How does a small protein grip a surface that is partly greasy and partly polar? This site on a phospholipase from Streptosporangiales mixes valines, leucines and prolines with arginines and exposed backbone. A binder has to cover the hydrocarbon while offering partners to any polar groups it takes away from water.

The target sequence: MTEPATDASGPGTVVMELGPDVGALVLYTPADLDGAEIEISNDDHPGGQRTHSRVRPRHLPGATSYAAVYPGLPAGRYTIWRDRGTPAATVAVAGGRVTSCRWPE

The starting minibinder, 86 residues long: GKIINKLFQVKDGDVKFVVDLFIEGDKVRVQVNLQDDEHEFNYLAELDGDKLTILAGDITEDNVEEYKDNIKFLVKKVKEVVKLYR

A model of the two together, with the target as the first chain:
């Protein structure tokens, strides 16, 4: 499975004028986190407002996965929080693309 | 049977789409996350020409008319991306 960084980001085509400094994150989780609110924070602004998303089912024919989706993120390194004070992971969000990662277990 | 998979983001005003695109031969399917200030929903659909058929998720035959402009925008963008692989 291939996701070229530039193919969907070509001029005037994709990530639609969001620019090279904006990406997104898809955080895959186990099913037992369905419905959970998961916060992330930009490591360059650790005291700033956190971004949150709720884990929801992602439906495929014959299969379901679970993920929290954070669109429109400034590029940078993010901490994914297990709770308000407990980090679970970090991830780099690249501009001009959508980054995916898995909830740590 | 090679599957081309592309994960991308597009935006129409305040509405943001994160699209998981699957191309297998002539078959095109999308898993769509759509978010605005008040709502988030997910659905799976299949694209044939200009027709998007909803297969599962938060968009159904009962509410699809309410979201027709979002779907029209999405179809346009998905077709642009598909052209890169055809």
């Amino acid at each position: 499975m291939t996701e070229p960084a530039t193919d969907a980001s070509g001029p005037g085509t994709v990530v639609m004028e969001l620019g090279p400094d904006v990406g997104a994150l898809v955080l895959y989780t186990p099913a037992d986190l369905d419905g959970a609110e998961i916060e992330i924070s930009n490591d360059d602004h650790p005291g700033g407002q956190r971004t949150h998303s709720r884990v929801r089912p992602r439906h495929l024919p014959g299969a379901t996965s679970y993920a929290a989706v954070y669109p429109g993120l400034p590029a940078g390194r993010y901490t994914i929080w297990r709770d308000r004070g407990t980090p679970a992971a970090t991830v780099a969000v690249a501009g001009g693309r959508v980054t995916s990662c898995r909830w740590p277990e | 049977g090679k599957i081309i998979n592309k994960l991308f983001q597009v935006k129409d005003g305040d509405v943001k789409f994160v699209v998981d695109l699957f191309i297998e031969g002539d078959k095109v399917r999308v898993q769509v996350n759509l978010q605005d200030d008040e709502h988030e929903f997910n659905y799976l659909a299949e694209l044939d020409g200009d027709k998007l058929t909803i297969l599962a998720g938060d968009i159904t035959e009962d509410n699809v008319e309410e979201y027709k402009d979002n779907i029209k925008f999405l179809v346009k963008k998905v077709k642009e991306v598909v052209k890169l692989y055809r």

All structures and changes in binding here are computed, and none is confirmed by measurement. Each mutant is made from, and compared with, the best design so far, called the template. Residues belong to the binder unless marked as the target's.

## Q31Y and N42W

Gln31, on strand 3, rests against target Arg58, while Asn42, on strand 4, grazes target Arg56 and Pro57. Is Q31Y with N42W affinity-enhancing, reducing or neutral?

Strongly reducing, the prediction says. No reliable pose emerges, so crowding by the two large rings is only a guess.

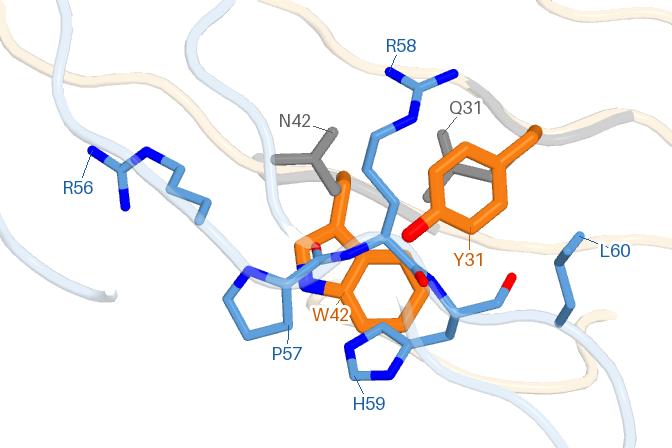
Q31Y and N42W overlaid on the template's pose, with old side chains gray, new ones orange and target Arg56 through Leu60 blue. The close-ups each come from a single predicted structure, whose polar contacts are dashed; the discussion ignores those that don't recur across predictions.

## K6R and L7M

On strand 1, Lys6 touches target Ala8, and Leu7 touches target Val98. Is a mutant with K6R and L7M likely to gain or lose affinity?

It is predicted to gain, and becomes the template. Arg6 has no lasting partner, but Met7 reaches target Val26 as well as Val98. Flexible methionine may fit this greasy patch better, though neither replacement is tested alone.

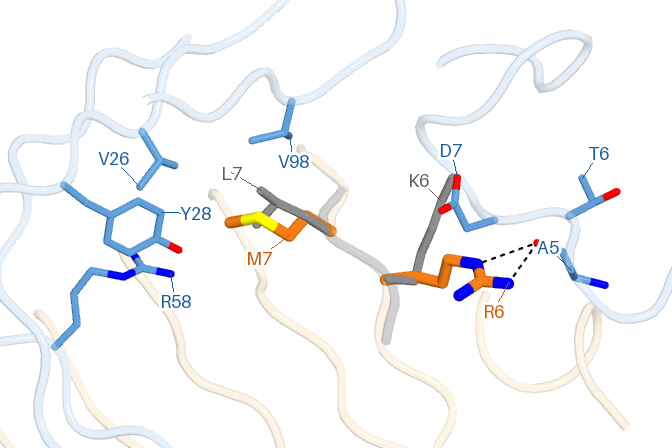
K6R and L7M near target Asp7, Val26 and Val98.

## K16Y

Lys16, on strand 2, lies against target Pro71 and Gly72. What should we expect from K16Y?

Predicted binding improves, and Tyr16 joins the template. It touches the same residues, but a flat ring probably covers proline and glycine better than a mobile, charged chain does.

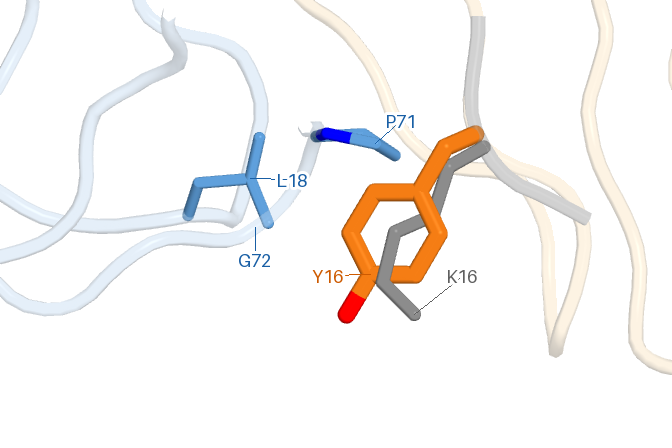
K16Y beside target Leu18, Pro71 and Gly72.

## Q9L and E40H

Gln9, on strand 1, touches target Leu18 and hydrogen-bonds to the backbone of target Gly23 and Gly72. Glu40, on strand 4, forms a salt bridge with target Arg56. Do Q9L and E40H leave binding intact?

No, modelled binding is impaired. The pose shifts, Leu9 meets target Leu18, Gly23 and Ala24 without hydrogen bonds, and His40 makes no salt bridge. Either replacement could be responsible.

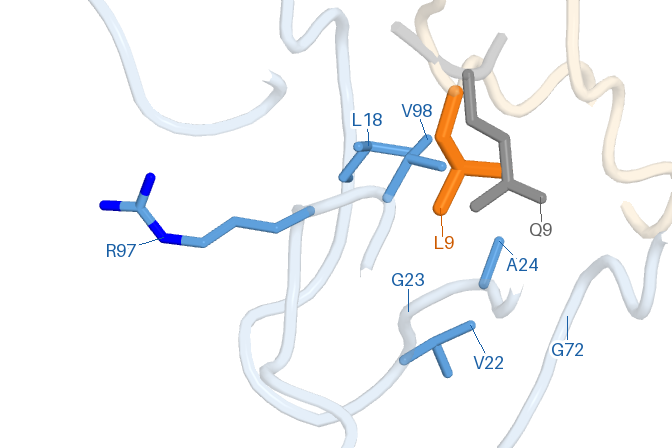
Q9L among target Leu18, Gly23, Ala24 and Gly72.

## L44I

Leu44, on strand 4, sits against target His59, Leu60 and Pro61. Does L44I raise affinity, lower it or neither?

It sharply lowers predicted affinity. Of those partners, Ile44 keeps only His59. Isoleucine branches nearer the backbone, so it probably cannot span the same surface despite its equal size.

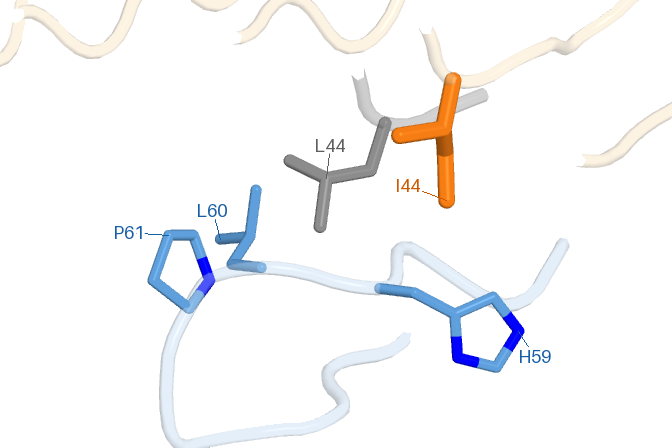
L44I against target His59, Leu60 and Pro61.

## Q9T and V18I

Gln9 bonds to the target's backbone, and Val18, on strand 2, nestles among target Val69, Pro71 and Val98. Would Q9T with V18I gain or lose affinity?

A large loss is predicted. In a shifted pose, Thr9 lacks the backbone bonds and Ile18 additionally touches target Ala24. The extra carbon may overfill a snug space, but its effect cannot be separated from threonine's.

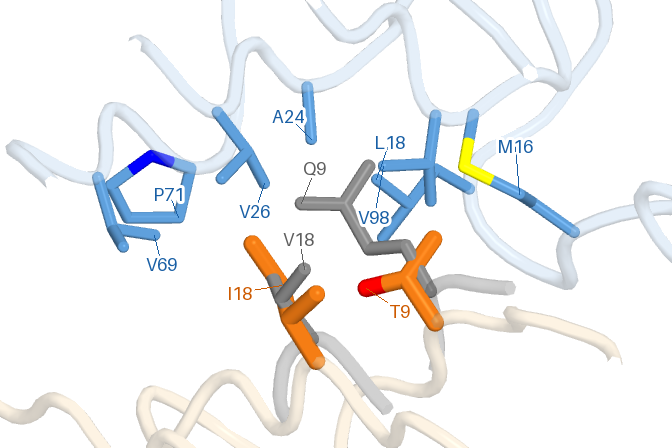
Q9T and V18I with target Leu18, Ala24, Val69 and Val98.

## F8V and N33L

Phe8, on strand 1, only brushes target Val98, and Asn33, on strand 3, touches target Val69. How should F8V with N33L compare with the template?

Binding is expected to be far weaker. Val8 meets target Val14 and Leu33 adds target Pro71, but Asp20 loses its salt bridge to target Arg58, and Gln35 its hydrogen bond to target Val69. The new greasy contacts may come at the expense of the wider fit.

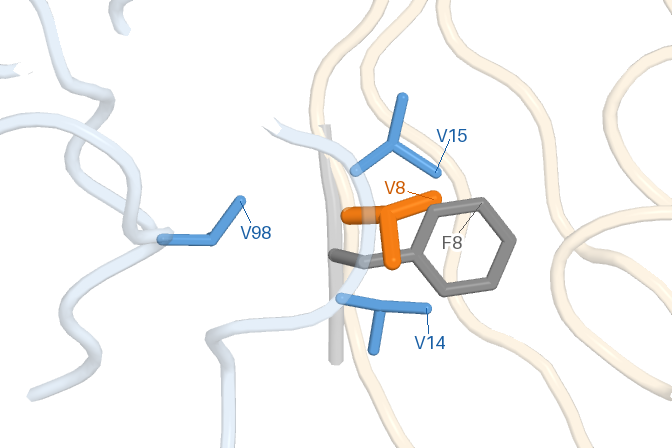
F8V near target Val14, Val15 and Val98.

## Q9L and Q35L

Like Gln9, Gln35 on strand 3 bonds to the target's backbone, in its case at Val69, and it also touches target Pro71. Does binding survive Q9L and Q35L unharmed?

No, it suffers badly in the prediction. Both leucines still touch the target, but the pose moves. Leucine cannot replace an amide's hydrogen bonds, which may matter at one position or both.

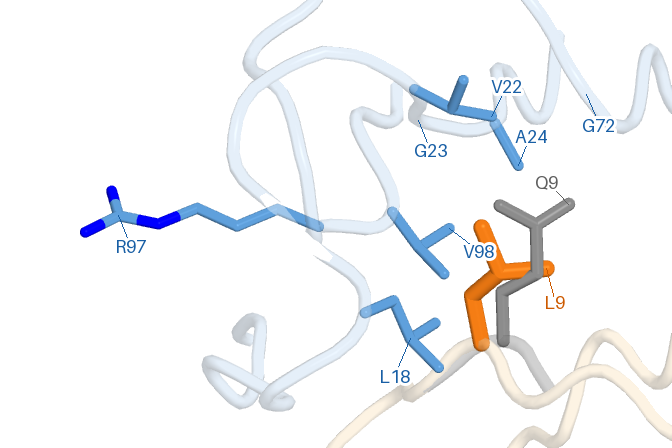
Q9L beside target Leu18, Gly23 and Ala24.

## V18A and E40K

Val18 occupies the patch around target Val69, and Glu40 pairs with target Arg56. Would you class V18A with E40K as helpful, harmful or neutral?

Very harmful to predicted affinity, with no dependable pose to inspect. Alanine may leave a cavity, and lysine may repel the arginine.

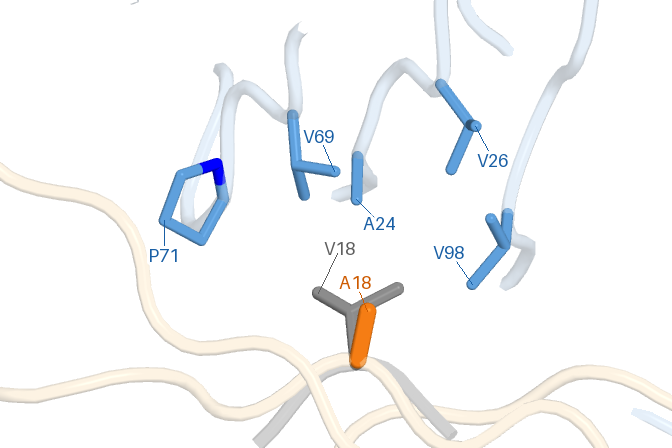
V18A overlaid on the template's pose, near target Val69, Pro71 and Val98.

## V10Y and L44A

Val10, on strand 1, contacts target Met16, while Leu44 spans target His59 to Pro61. Is affinity likely to rise or fall with V10Y and L44A?

It is computed to fall. Tyr10 merely skims target Leu18, and Ala44 scarcely reaches target His59 and Leu60. Looser packing at either position could explain it.

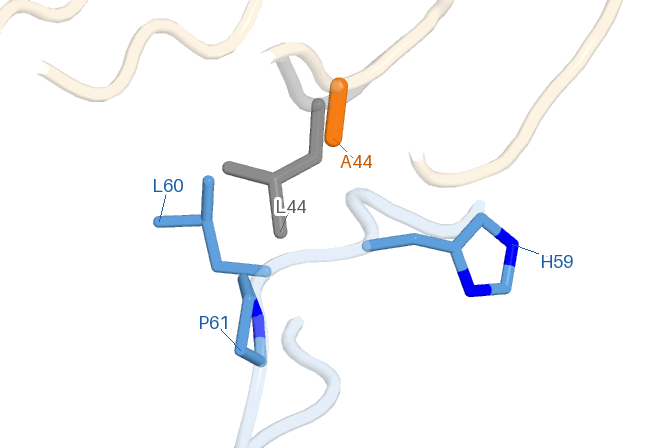
L44A opposite target His59, Leu60 and Pro61.

## F73L

Phe73, on the helix, makes glancing contact with target Glu17. What outcome should F73L bring?

Predicted binding is comparable, and the template stays. Although the pose shifts and Leu73 has no stable target contact, there was probably little here to lose.

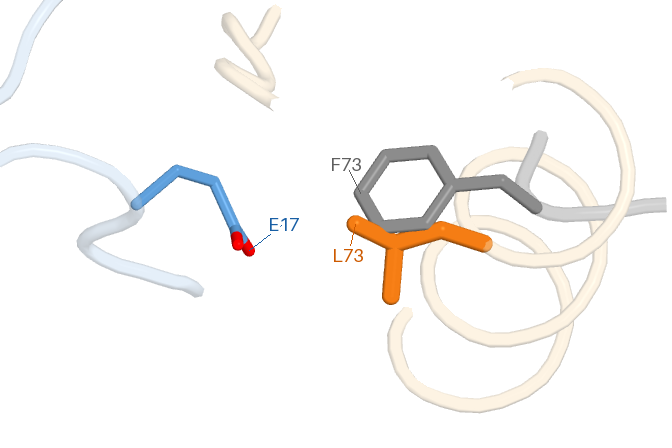
F73L near target Glu17.

## D20F

Asp20, on strand 2, forms a salt bridge with target Arg58. Does D20F preserve binding?

No, it weakens modelled binding. Phe20 contacts target Val26, Arg58 and Val69, but the binder shifts, and Gln31 and Leu44 both lose target Leu60. The ring seems to make room for itself at its neighbours' expense.

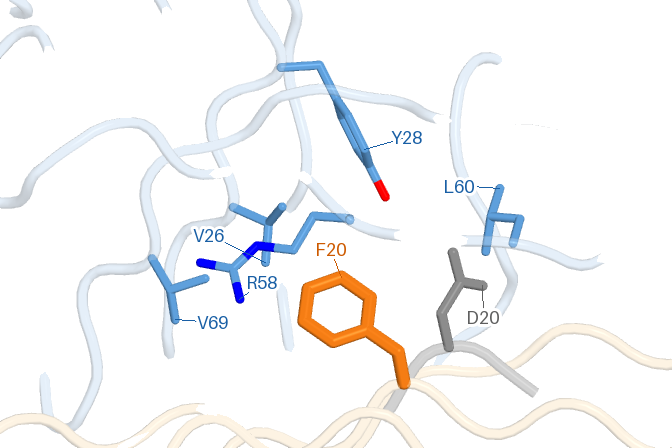
D20F among target Val26, Arg58, Leu60 and Val69.

## F8L

Phe8 has only its light contact with target Val98. Is F8L enhancing, reducing or neutral for affinity?

Greatly reducing, by the calculation. Leu8 brushes target Val14 and Val98, and Glu80 comes near the like-charged target Glu17. These contacts hardly explain so large a drop; perhaps the ring supports the binder's own fold.

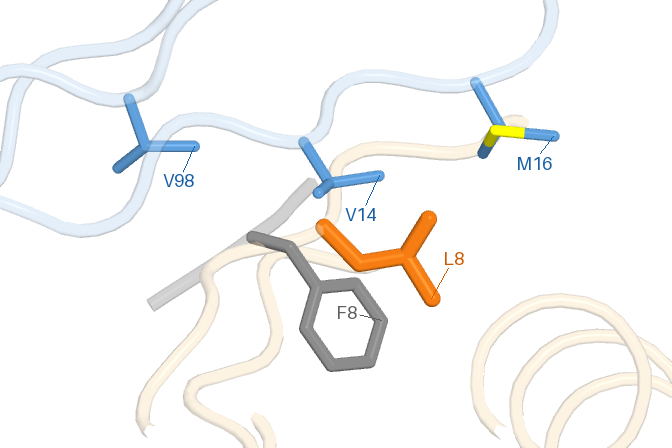
F8L with target Val14, Met16 and Val98.

## R6K and Q9A

Arg6 has no regular partner, whereas Gln9 bonds to target Gly23 and Gly72. Should R6K with Q9A gain or lose affinity?

Neither: predicted affinity holds, and the template is unchanged. Lys6 stays free, and Ala9 keeps only target Leu18. The glutamine's bonds appear dispensable here, perhaps offset as Tyr16 reaches target Leu18 and Asn42 bonds to the backbone of target Pro57.

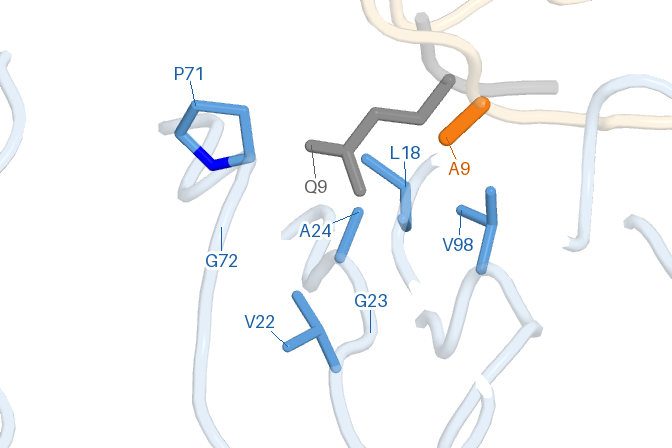
Q9A beside target Leu18, Gly23 and Gly72.

## E40R

Glu40 lies along target Arg56 and pairs with its charge. How should E40R fare against the template?

Expected binding is much poorer. In a shifted pose, Arg40 hydrogen-bonds to target His52 instead. Reversing the charge probably turns attraction into repulsion, which the new bonds do not repay.

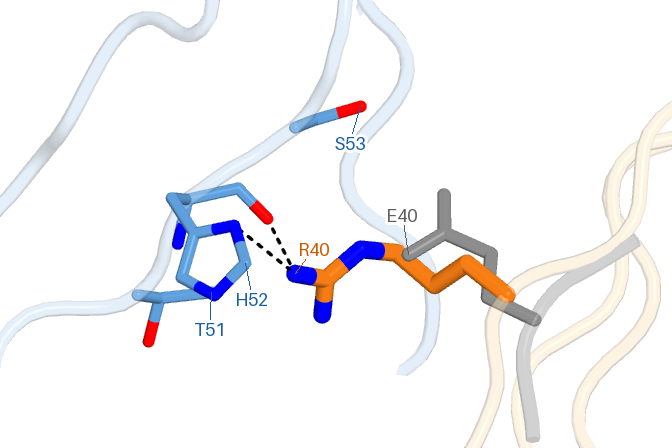
E40R near target Thr51, His52 and Ser53, with the template overlaid on the new pose.

## M7L and V10F

Met7 touches target Val26 and Val98, and Val10 touches target Met16. Do M7L and V10F leave binding intact?

No, predicted binding declines. Leu7 loses target Val26, and Phe10 hardly meets target Met16. Both replacements thin the packing, so either may contribute.

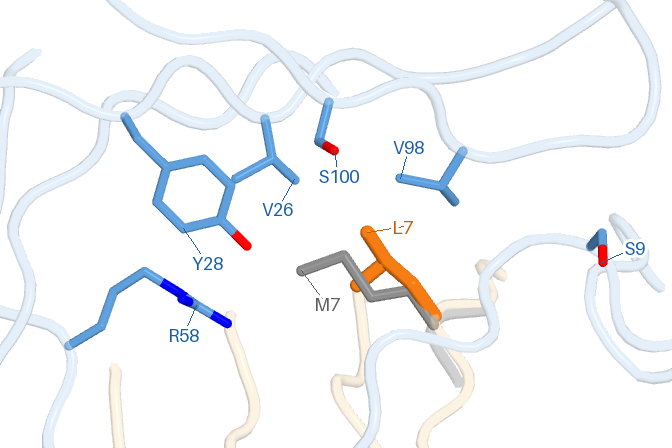
M7L near target Val26, Tyr28 and Val98.

## Q31S and A56K

In the template, Gln31 contacts target Arg58 and Leu60 and bonds to the backbone of target His59, which Ala56 on strand 5 also touches. How would you categorise Q31S with A56K?

The pair is predicted to enhance affinity and enters the template. Ser31 keeps the backbone bond and Lys56 adds a hydrogen bond to target Thr64, although Asp20 loses its salt bridge. Less crowding, the added bond or both may help.

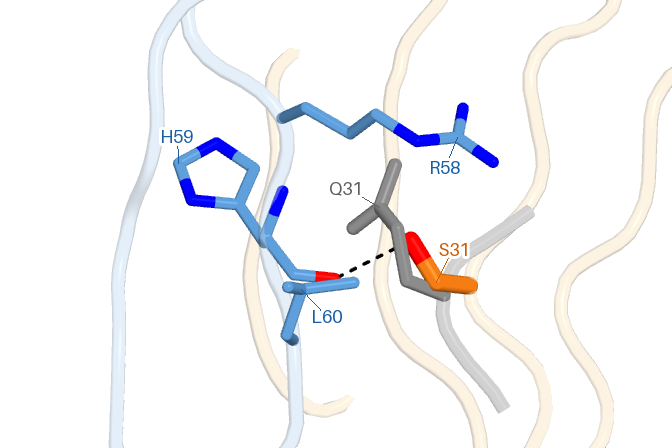
Q31S beside target Arg58, His59 and Leu60.

## K56F

Lys56 now leans on target His59 and bonds to target Thr64. Is K56F likely to gain or lose affinity?

It is predicted to lose. Phe56 retains the histidine contact but cannot bond to the threonine, suggesting that lysine's polar tip is useful.

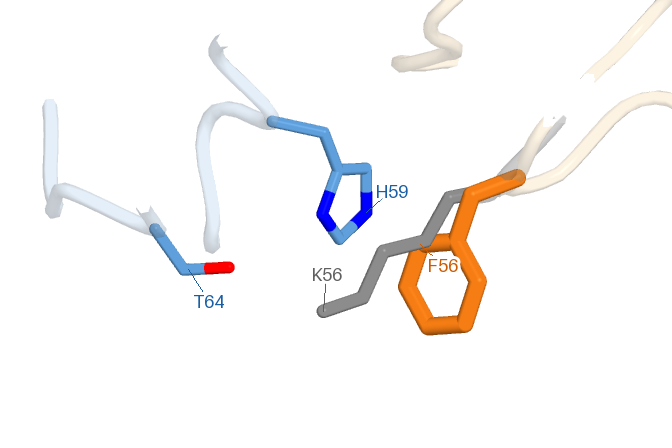
K56F with target His59 and Thr64.

## R6M and M7W

In the current template, Arg6 remains unpartnered and Met7 rests on target Val98. What should R6M with M7W do to binding?

The prediction is weaker binding. Met6 grazes target Pro11 and Thr13, while Trp7 spreads across target Val26, Tyr28, Arg58 and Val98. This broader contact does not explain the decline.

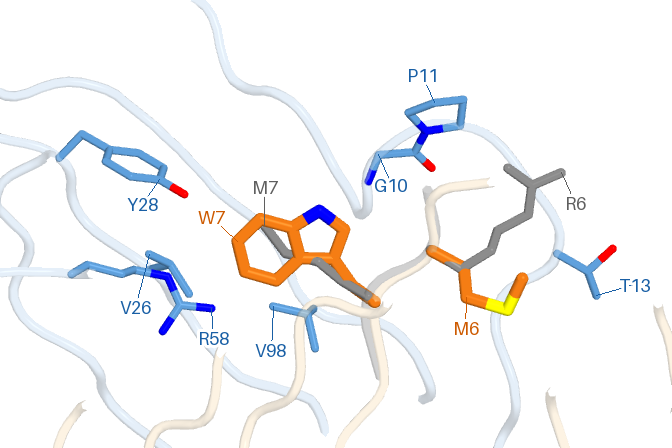
R6M and M7W near target Pro11, Thr13, Val26 and Tyr28.

## The resulting design

The best design carries K6R, L7M, K16Y, Q31S and A56K, and is predicted to bind far better than the start, with a confidently modelled interface.

Its sequence: GKIINRMFQVKDGDVYFVVDLFIEGDKVRVSVNLQDDEHEFNYLAELDGDKLTILKGDITEDNVEEYKDNIKFLVKKVKEVVKLYR

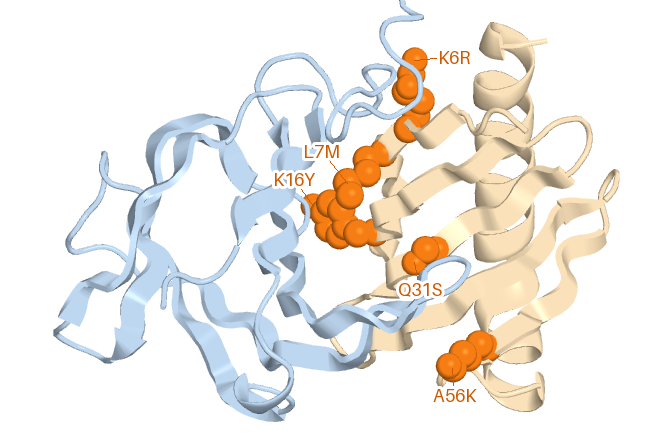
The final complex, with the target pale blue, the binder pale orange and side chains that differ from the start as orange spheres.

The predictions favor a sheet with closely fitted hydrophobic side chains: tyrosine at binder position 16 over target Pro71 and Gly72, and leucine at 44 across target His59 to Pro61. Phenylalanine is preferred at 8, for reasons the contacts leave unclear. Valine at 18 and methionine at 7 also appear suitable, though that evidence comes from paired replacements.

Around this packing, they favor an acid at 40 facing target Arg56 and a lysine at 56 reaching target Thr64. Ser31 and Gln35 supply hydrogen bonds to the target's backbone, although their separate worth is untested. Position 9 appears to accept alanine, and position 73 accepts leucine.

The changes to avoid are a positive charge at 40, a shorter reach at 44, and bulk added merely to touch more surface. Mutants with new aromatic rings at 7, 10, 20, 56, or 31 and 42 together all lose predicted affinity, which suggests that this site rewards matching shape and polarity more than sheer contact.